# An antibody Fv against a Roseovarius DUF1330 protein

This site asks a binder to cover greasy side chains without stranding the charges around them. On the DUF1330 domain-containing protein from Roseovarius, a helix and the neighbouring strands present a hydrophobic patch, bordered by acids, bases and exposed backbone. Every structure here is a prediction, and each verdict on binding comes from computation on those structures, not from measurement.

Target sequence: MGARAPHTASQPHQRLKKEVSMSTVMLSQITVKDPEKFQDYLGKSKSVAGRYGAELLYAGQVQDVLHGTPVAHRMIVMVRFPDRAALRGWFDDPEYKAIVPLREAASDQVLVAYSDAS

Starting Fv: VH: EVQLVESGGGLVKPGGSLRLSCAASGFDFDKYAMSWVRQTPEKRLEWVATIRSSGKKKYFPDSVQGRFTISRDNAKNSLYLQMNSLRAEDTAVYYCARANNIYGRPENPSWGQGTTVTVSS VL: DIVMTQTPLSLSVTPGQPASISCKSSQSVKNFLIFDVLNWYLQKPGQSPQLLIYLASNRASGVPDRFSGSGSGTDFTLKISRVEAEDVGVYYCLQELSYPLTFGGGTKVEIK

In silico complex, binder last:
């Protein structure tokens, strides 16, 4: 008796999402009015966001408009948080709230949270 | 039309002092950090000082720290460099430079024409 | 201090031929948004420096598309696809990630 046990096909198609906690992506669309204040804001915001598990996914500027009406803002920043509670915790953190006046002096931003599933 | 015009350069003996001025026009001066950059006779470019838009934060390399002072008058759209205890190695063309908005799309010109400072016995 | 090293020191180019200039930094010039805070300037004879490239690869307003920048982290290249007589001058790279702000030593481009 030397035959191996029959192979069982494994298709972890949906189980992977449940084992990895659902994540939330925040997209910031940004026009920078004051670059030096914006640099200050980014440093302070990163420090606070880091405590909530934030991970930078992408940052970039408009290069070409491929189709449709372009977004009003030239720059985007995409950040992933472990879950919605982490993103909300960061946004409501008193330390982050304290730098909101700097954010508004430095830039015009639209911040939108996106979820992958529910 | 953006213009940056430096003045106040000249010949000065070692240990002397000189004050450079930069008149800015054609942009919102009070929204930009401003810098002084010098070009040596060997054509090397060296950053000399930066002052933020409010005038409250100032930065210098070690080579001039304690000898040079940077200031601005936002009501007059003017930038200044006070140079004290001048040395032969401070001989250069001094440029006034507007910070580039790298998060937007910077435009030229961002540097003035320069003013010459010669420190010689 | 971040040391910026440019090569070559000079470059003699036949009109219409490409040119390539290297700039290497002693440390990464990436900020926390992963932008390379590396600029390229051209100083034409008798003129002050003018900005060509910002954030390593973006052309400043009004700069012809024959100028291109590339590279990341510590290694950067400026290319001129077809050198013209008006491109003669000294090219400098500058890092603006951290104080002190530091320039490369310059690369003189001339027509042969």
């Amino acid at each position: 008796m030397g035959a191996r046990a029959p192979h069982t096909a494994s298709q972890p198609h949906q189980r992977l999402k449940k084992e990895v906690s659902m994540s939330t992506v925040m997209l910031s669309q940004i026009t920078v009015k004051d670059p030096e204040k914006f640099q200050d804001y980014l440093g302070k915001s990163k420090s606070v966001a880091g405590r909530y598990g934030a991970e930078l996914l992408y940052a970039g500027q408009v290069q070409d408009v491929l189709h449709g009406t372009p977004v009003a803002h030239r720059m985007i920043v995409m950040v992933r948080f472990p879950d919605r509670a982490a993103l909300r915790g960061w946004f409501d953190d008193p330390e982050y709230k304290a730098i909101v006046p700097l954010r508004e002096a430095a830039s015009d931003q639209v911040l939108v949270a996106y979820s992958d599933a529910s | 039309e953006v213009q940056l015009v430096e003045s106040g350069g000249g010949l000065v003996k070692p240990g002397g002092s000189l004050r450079l001025s930069c008149a800015a026009s054609g942009f919102d001066f009070d929204k930009y950090a401003m810098s002084w950059v010098r070009q040596t006779p060997e054509k090397r470019l060296e950053w000399v000082a930066t002052i933020r838009s409010s005038g409250k934060k100032k930065y210098f390399p070690d080579s001039v720290q304690g000898r040079f002072t940077i200031s601005r008058d936002n009501a007059k759209n003017s930038l200044y460099l006070q140079m004290n205890s001048l040395r032969a190695e401070d001989t250069a063309v001094y440029y006034c430079a507007r910070a580039n908005n790298i998060y937007g799309r910077p435009e030229n010109p961002s540097w003035g024409q320069g003013t010459t400072v010669t420190v010689s016995s | 201090d971040i040391v910026m090293t440019q090569t070559p020191l000079s470059l003699s180019v036949t009109p219409g031929q490409p040119a390539s200039i290297s700039c290497k930094s002693s440390q990464s010039v990436k900020n926390f948004l992963i932008f390379d805070v590396l600029n390229w300037y051209l100083q034409k004879p008798g003129q002050s420096p003018q900005l060509l490239i910002y954030l390593a690869s973006n052309r400043a307003s009004g700069v012809p598309d024959r100028f291109s920048g590339s590279g990341s982290g510590t290694d950067f290249t400026l290319k001129i696809s077809r050198v013209e007589a008006e491109d003669v001058g000294v090219y400098y790279c500058l890092q603006e990630l951290s104080y002190p702000l530091t320039f490369g030593g310059g690369t003189k481009v001339e027509i042969k």

Antibody residues are marked HC (heavy chain) or LC (light chain) and numbered sequentially along each chain; residues without a chain label belong to the target. Each mutant is built on, and compared with, the best design so far, the incumbent.

At the start, HC Ala33, HC Arg52 and HC Ser53 gather around Glu36 on the helix. HC Tyr103, in CDR-H3, lies against Val32, Pro35, Phe38 and Met75. CDR-L1 spans helix and sheet, with LC Leu33 on Leu42 and Leu56, and LC Phe35 on Ala59, Gly60 and Met75.

## The helix and the charged rim

HC Ser53 to Leu with HC Asn101 to Met is expected to reduce affinity sharply. The serine, in CDR-H2, hydrogen-bonds to Glu36, and the asparagine, in CDR-H3, rests on Pro35. The mutant cannot be placed reliably on the target, so its contacts are unknown. Bulkier, nonpolar side chains may fit poorly at this end of the helix.

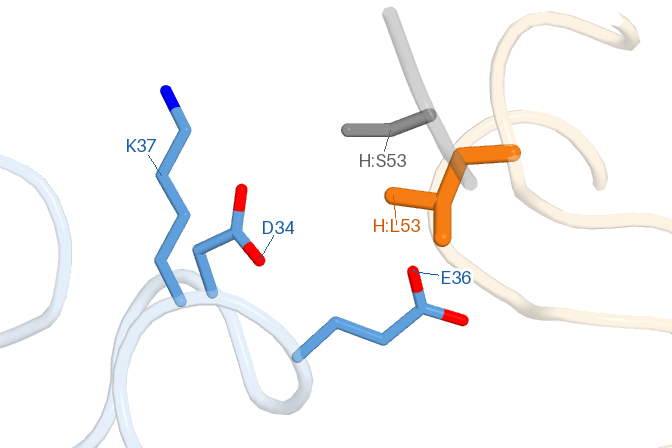
HC Ser53 to Leu near Asp34, Glu36 and Lys37, with the old side chain in gray, the new one in orange and target residues in blue. Here and below, any dashes link polar atoms that lie close in one sampled model; the text follows the consensus of the predictions, so the two can differ.

LC Phe32 to Asp, in CDR-L1, is expected to enhance affinity. The ring lies across Leu42, Gly43 and Lys46; the aspartate keeps only Lys46, but makes a salt bridge to it. Pairing that charge seems to be worth more than covering the helix with an aromatic. This becomes the incumbent.

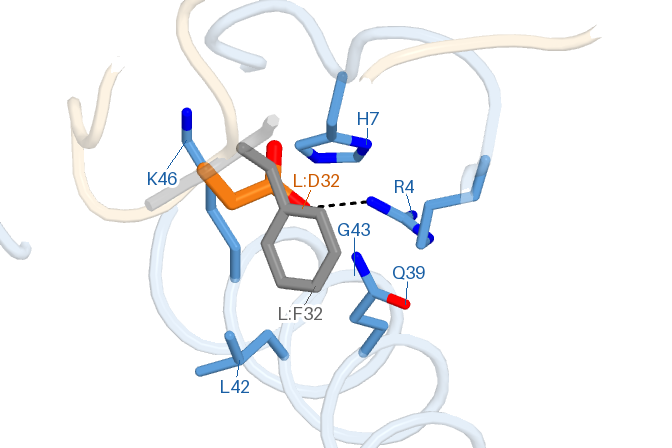
LC Phe32 to Asp beside Leu42, Gly43 and Lys46.

Changing HC Arg105 to Thr and LC Ser98 to Asp is expected to leave affinity about the same. The CDR-H3 arginine sits near Arg74, like charge against like, and threonine substitutes a hydrogen bond. HC Tyr103 gains one to Gln39, while neither residue at LC 98 holds a contact. The tidier chemistry brings no clear return, and the incumbent stays.

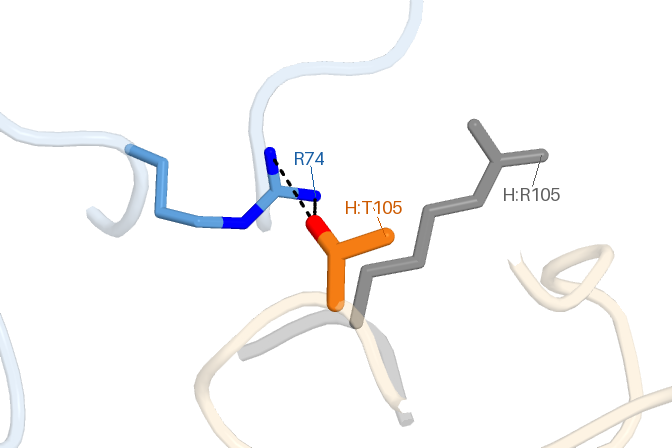
HC Arg105 to Thr beside Arg74.

HC Ala99 to Leu with HC Arg105 to Asp is expected to hurt. The aspartate could in principle pair with Arg74, but never settles against the target, and HC 99 makes no lasting contact in either form. The contacts do not explain the loss; leucine may disturb the base of CDR-H3. Both mutations are dropped.

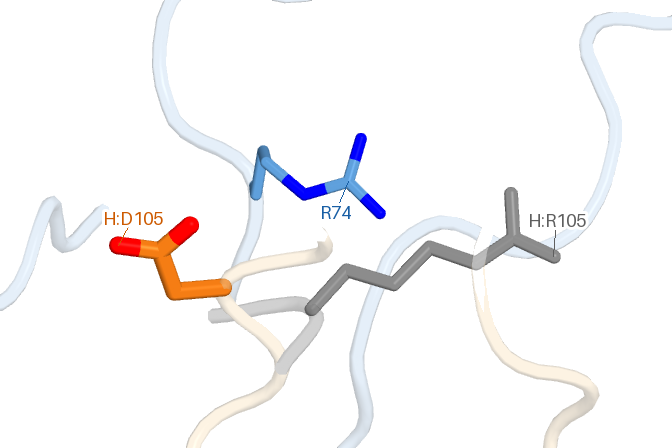
HC Arg105 to Asp near Arg74.

## CDR-H3 and its neighbouring loops

For HC Ala33 to Val with HC Tyr103 to His, the expectation is a large loss of affinity. The CDR-H1 alanine touches Glu36, and the tyrosine covers the hydrophobic patch while its backbone bonds to Gln61. No dependable complex emerges for the mutant. A smaller, more polar ring plausibly covers the patch badly, though the valine may contribute.

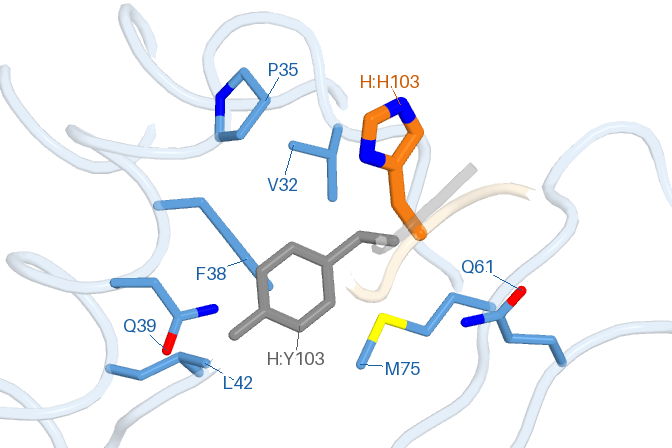
HC Tyr103 to His among Val32, Pro35, Phe38 and Met75.

HC Asp30 to Asn, together with LC Asp32 to Phe, is expected to reduce affinity. HC 30 stays clear of the target. The restored phenylalanine returns to Leu42 and Gly43 and forfeits the Lys46 salt bridge, and a new backbone bond from HC Gly104 to Gln61 does not compensate. This agrees with the earlier single mutation, and LC Asp32 stays.

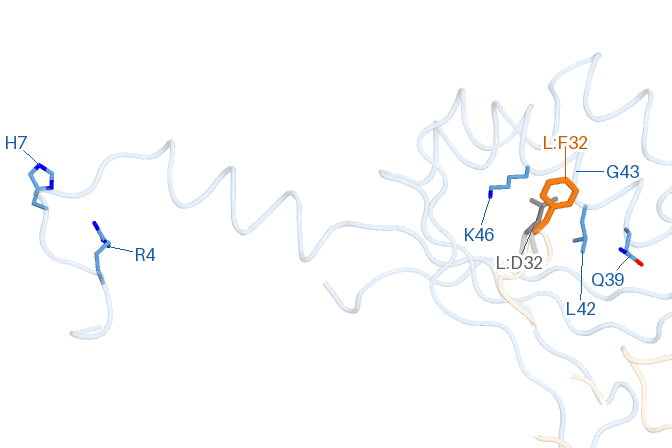
LC Asp32 to Phe beside Leu42, Gly43 and Lys46.

HC Gly104 to Glu plus LC Ile34 to Arg is expected to help. Where glycine only grazes Gln61, glutamate hydrogen-bonds to the backbone of Val32. The arginine keeps isoleucine's packing against Leu56 and adds a bond to its backbone. HC Asn101 also reaches the Val32 backbone, while HC Tyr103 leaves Gln39. Long polar side chains appear able to satisfy exposed strand backbone here, and the pair enters the incumbent.

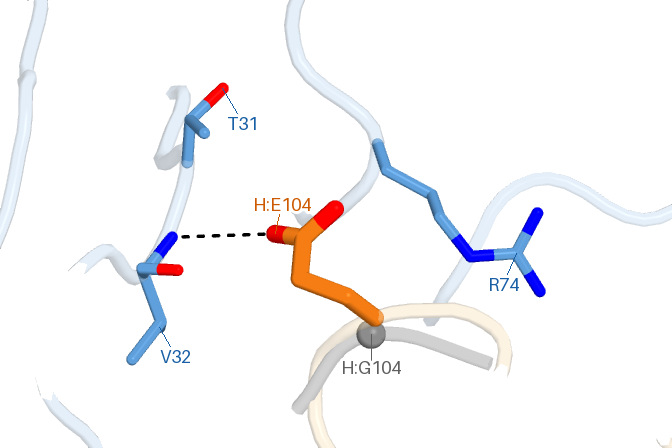
HC Gly104 to Glu near Thr31, Val32 and Arg74.

Taking HC Glu104 back to Gly while changing HC Arg105 to Glu is expected to make little difference. The bond from HC 104 to Val32 goes, but HC Glu105 forms a salt bridge with Arg74, and HC Tyr103 bonds to Gln39. Either these offset one another or neither position matters much. The incumbent holds.

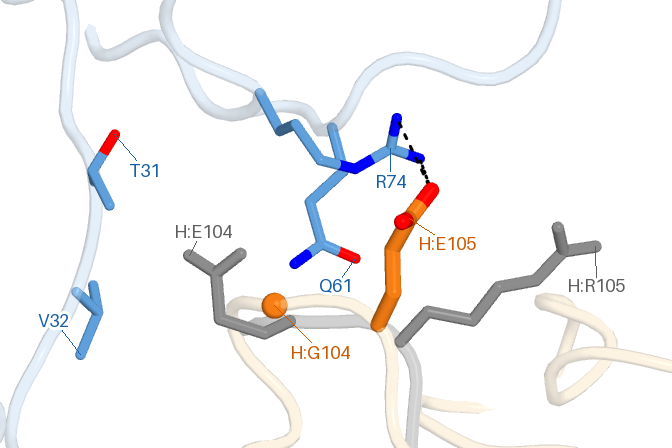
HC Glu104 to Gly and HC Arg105 to Glu, with Val32, Gln61 and Arg74.

HC Tyr103 to Phe with LC Leu55 to Val is expected to hurt. Phenylalanine still covers the patch, but its backbone bond to Gln61 is gone, as are the bonds from HC Asn101 and HC Glu104 to Val32. In CDR-L2, valine loses leucine's faint touch on Gln61. Either mutation might alter how CDR-H3 sits, so the missing hydroxyl cannot be singled out.

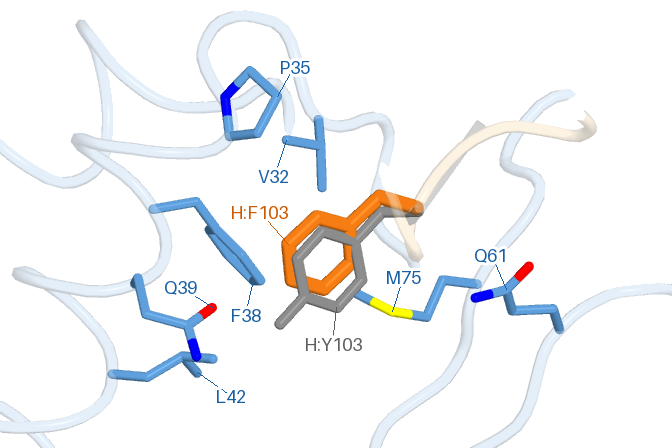
HC Tyr103 to Phe among Val32, Phe38, Gln61 and Met75.

With HC Ile102 to Lys and HC Glu104 to Gly, affinity is expected to fall. Isoleucine's backbone bonds to Gln61, whereas lysine only brushes Gln39. HC Tyr103 trades Val32 for Gln39 and Leu42, the bonds to the Val32 backbone disappear, and LC Asp32 loses its salt bridge. Since glycine was tolerated in another pairing, lysine is the likelier cause, though it is not tested alone.

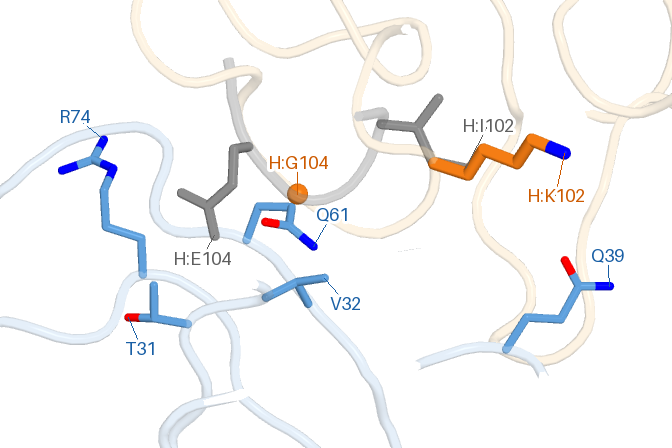
HC Ile102 to Lys and HC Glu104 to Gly, with Val32, Gln39 and Gln61.

## The light chain over the strands

LC Arg34 to His with LC Leu55 to Ile is expected to reduce affinity. Histidine still lies against Leu56 but makes no bond to its backbone, perhaps for lack of reach. Isoleucine touches Gln61 as lightly as leucine does. The bonds from HC Tyr103 to Gln61 and HC Glu104 to Val32 also lapse, and the incumbent is retained.

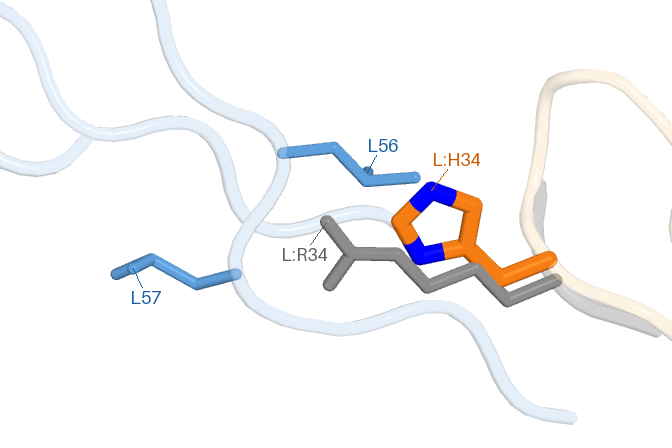
LC Arg34 to His beside Leu56 and Leu57.

The combination of LC Phe35 to Met and LC Leu55 to Gln is expected to hurt badly. Methionine keeps Ala59 and Met75 but uncovers Gly60. Glutamine gains a hydrogen bond to Gln61, while HC Glu104 loses its bond to Val32. Glycine leaves a flat stretch of strand that a ring probably covers best, although every mutant at LC 55 has also fared worse.

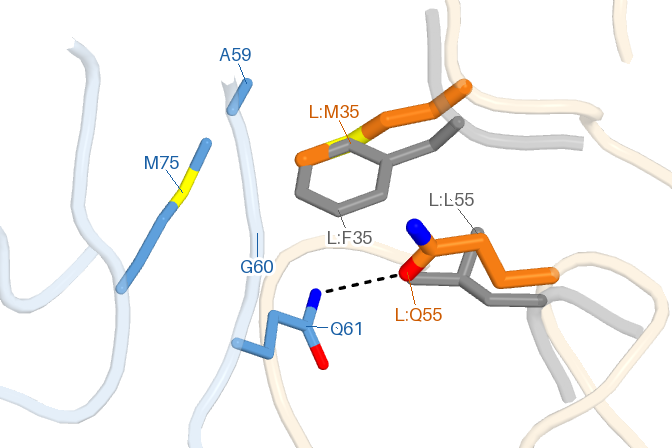
LC Phe35 to Met and LC Leu55 to Gln over Ala59, Gly60, Gln61 and Met75.

HC Tyr103 to Trp with LC Phe35 to His is expected to lower affinity. Tryptophan touches more of the helix, including Gln39 and Leu42, but lacks the backbone bond to Gln61. Histidine bonds to the Ala59 backbone and abandons Gly60 and Met75. The Fv shifts, adding heavy-chain contacts around Pro35, breaking the bonds to Val32 and taking LC Leu33 off Leu42. The broader helix contact apparently does not make up for these losses.

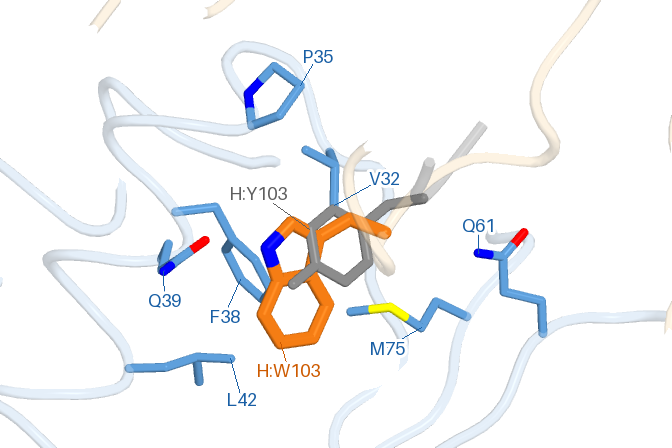
HC Tyr103 to Trp among Val32, Pro35, Phe38, Leu42 and Met75.

## Around Glu36 and Leu56

HC Arg52 to Leu with LC Asn58 to Trp is expected to be roughly neutral. Leucine still touches Glu36 but gives up arginine's salt bridges to Glu36 and Asp40. In CDR-L2, tryptophan replaces a hydrogen bond to Gln63 with packing against Gln61 and Gln63, which may compensate. The CDR-H3 bonds to Val32 and the HC Tyr103 bond to Gln61 vanish too, so their loss alone may not explain the earlier setbacks. The incumbent is unchanged.

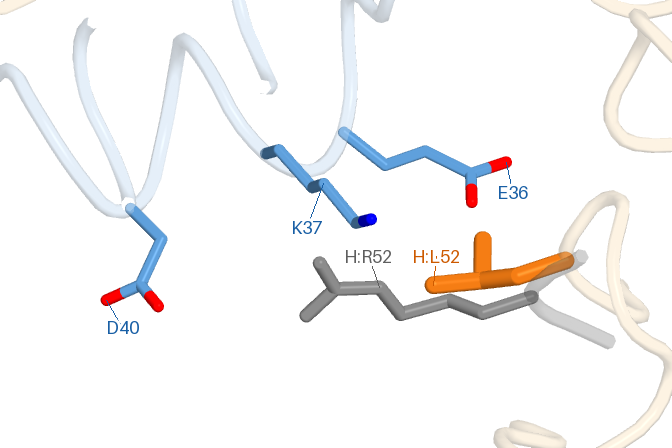
HC Arg52 to Leu near Glu36, Lys37 and Asp40.

HC Ala33 to Tyr with LC Val37 to Leu is expected to enhance affinity. Alanine by now hardly reaches Glu36; tyrosine lies against both Asp34 and Glu36 and hydrogen-bonds to Asp34. Leucine just reaches Gln39, where valine had no contact. HC Tyr59 engages Glu36 and LC Asp32 bonds to the Gly43 backbone, while HC Arg52 releases Asp40 and HC Ile102 loses its bond to Gln61. A ring with a donor hydroxyl plausibly suits this acidic corner, but credit belongs to the pair, which is carried forward.

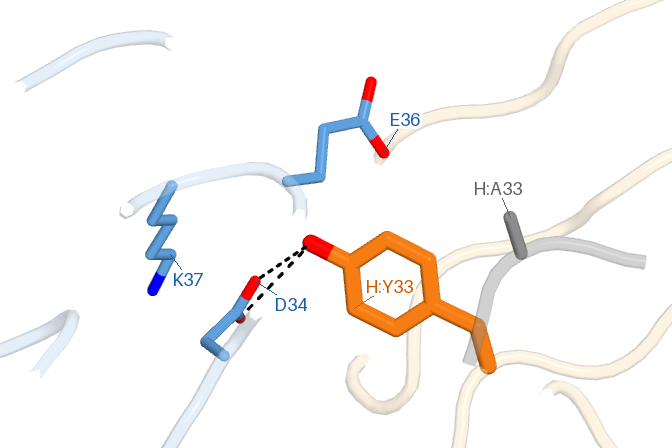
HC Ala33 to Tyr beside Asp34, Glu36 and Lys37.

Mutating LC Leu33 to Tyr and LC Arg34 to Ser is expected to reduce affinity greatly. Leucine sits between helix and sheet, touching Phe38, Leu42, Leu56, Ala59 and Val77. Tyrosine loses Leu56 and Ala59, and serine barely reaches Leu56, with no bond to its backbone. HC Arg105 gains contact with Arg74, but the weakened hold of CDR-L1 on the sheet probably dominates.

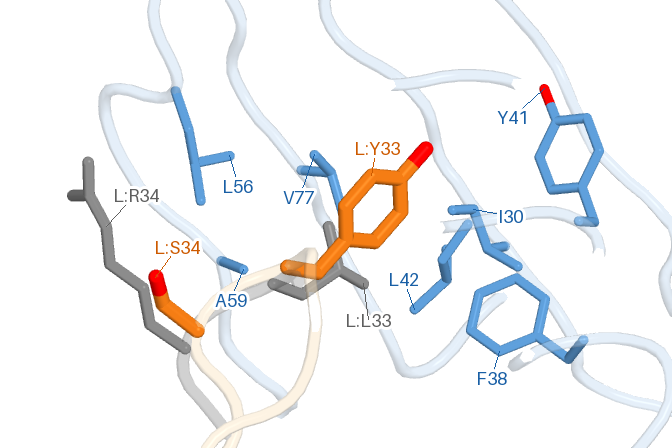
LC Leu33 to Tyr and LC Arg34 to Ser, with Phe38, Leu42, Leu56, Ala59 and Val77.

HC Tyr59 to Leu with LC Tyr99 to Trp is expected to help. Both tyrosines, from CDR-H2 and CDR-L3, touch and hydrogen-bond to Glu36. Leucine makes no lasting contact and tryptophan only skims it, but HC Lys57 now forms a salt bridge there. Removing the tyrosines may make room for a charged partner. This mutant becomes the incumbent.

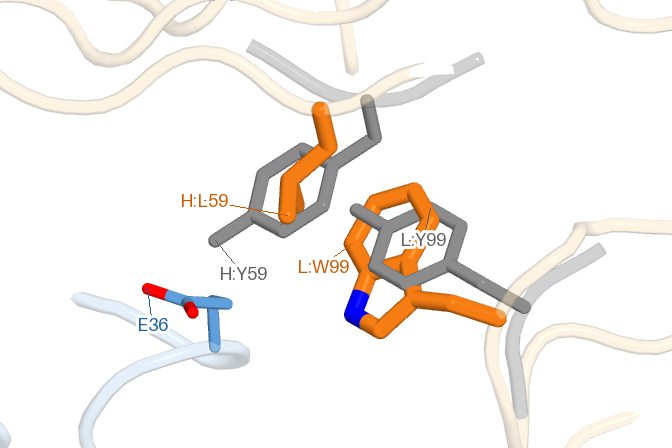
HC Tyr59 to Leu and LC Tyr99 to Trp around Glu36.

## What the site asks of a binder

That mutant is the best design overall, with a confidently modelled interface and predicted binding far better than at the start. It carries HC Tyr33, HC Leu59, HC Glu104, LC Asp32, LC Arg34, LC Leu37 and LC Trp99.

Final Fv: VH: EVQLVESGGGLVKPGGSLRLSCAASGFDFDKYYMSWVRQTPEKRLEWVATIRSSGKKKLFPDSVQGRFTISRDNAKNSLYLQMNSLRAEDTAVYYCARANNIYERPENPSWGQGTTVTVSS VL: DIVMTQTPLSLSVTPGQPASISCKSSQSVKNDLRFDLLNWYLQKPGQSPQLLIYLASNRASGVPDRFSGSGSGTDFTLKISRVEAEDVGVYYCLQELSWPLTFGGGTKVEIK

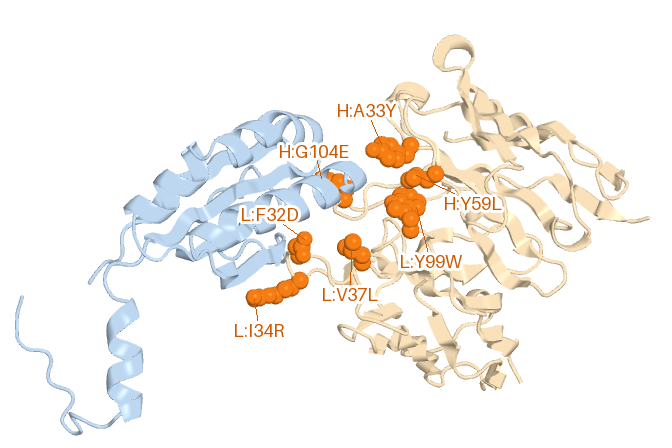
The final complex, with the target in pale blue, the Fv in pale orange and side chains that differ from the start as orange spheres.

The predictions favor a hydrophobic centre: tyrosine at HC 103 over Val32, Pro35, Phe38 and Met75, leucine at LC 33 between helix and sheet, and phenylalanine at LC 35 over Gly60. Every mutant replacing one of these is expected to bind less well, though each carries a second mutation.

Around that centre they favor matched polar groups. The clearest case, and the only one isolated, is aspartate at LC 32 facing Lys46. The best design also places LC Arg34 on the Leu56 backbone, HC Asn101 on the Val32 backbone, HC Tyr33 against Asp34 and Glu36, and HC Arg52 and HC Lys57 in salt bridges with Glu36. HC Glu104 ends without a firm contact, and courting Arg74 from HC 105 brings no predicted gain.

The predictions argue against an aromatic at LC 32, shorter side chains at LC 34, lysine at HC 102, and bulky nonpolar residues at HC 53 and HC 101 together. They also counsel against trading the fit of the hydrophobic centre for an extra hydrogen bond.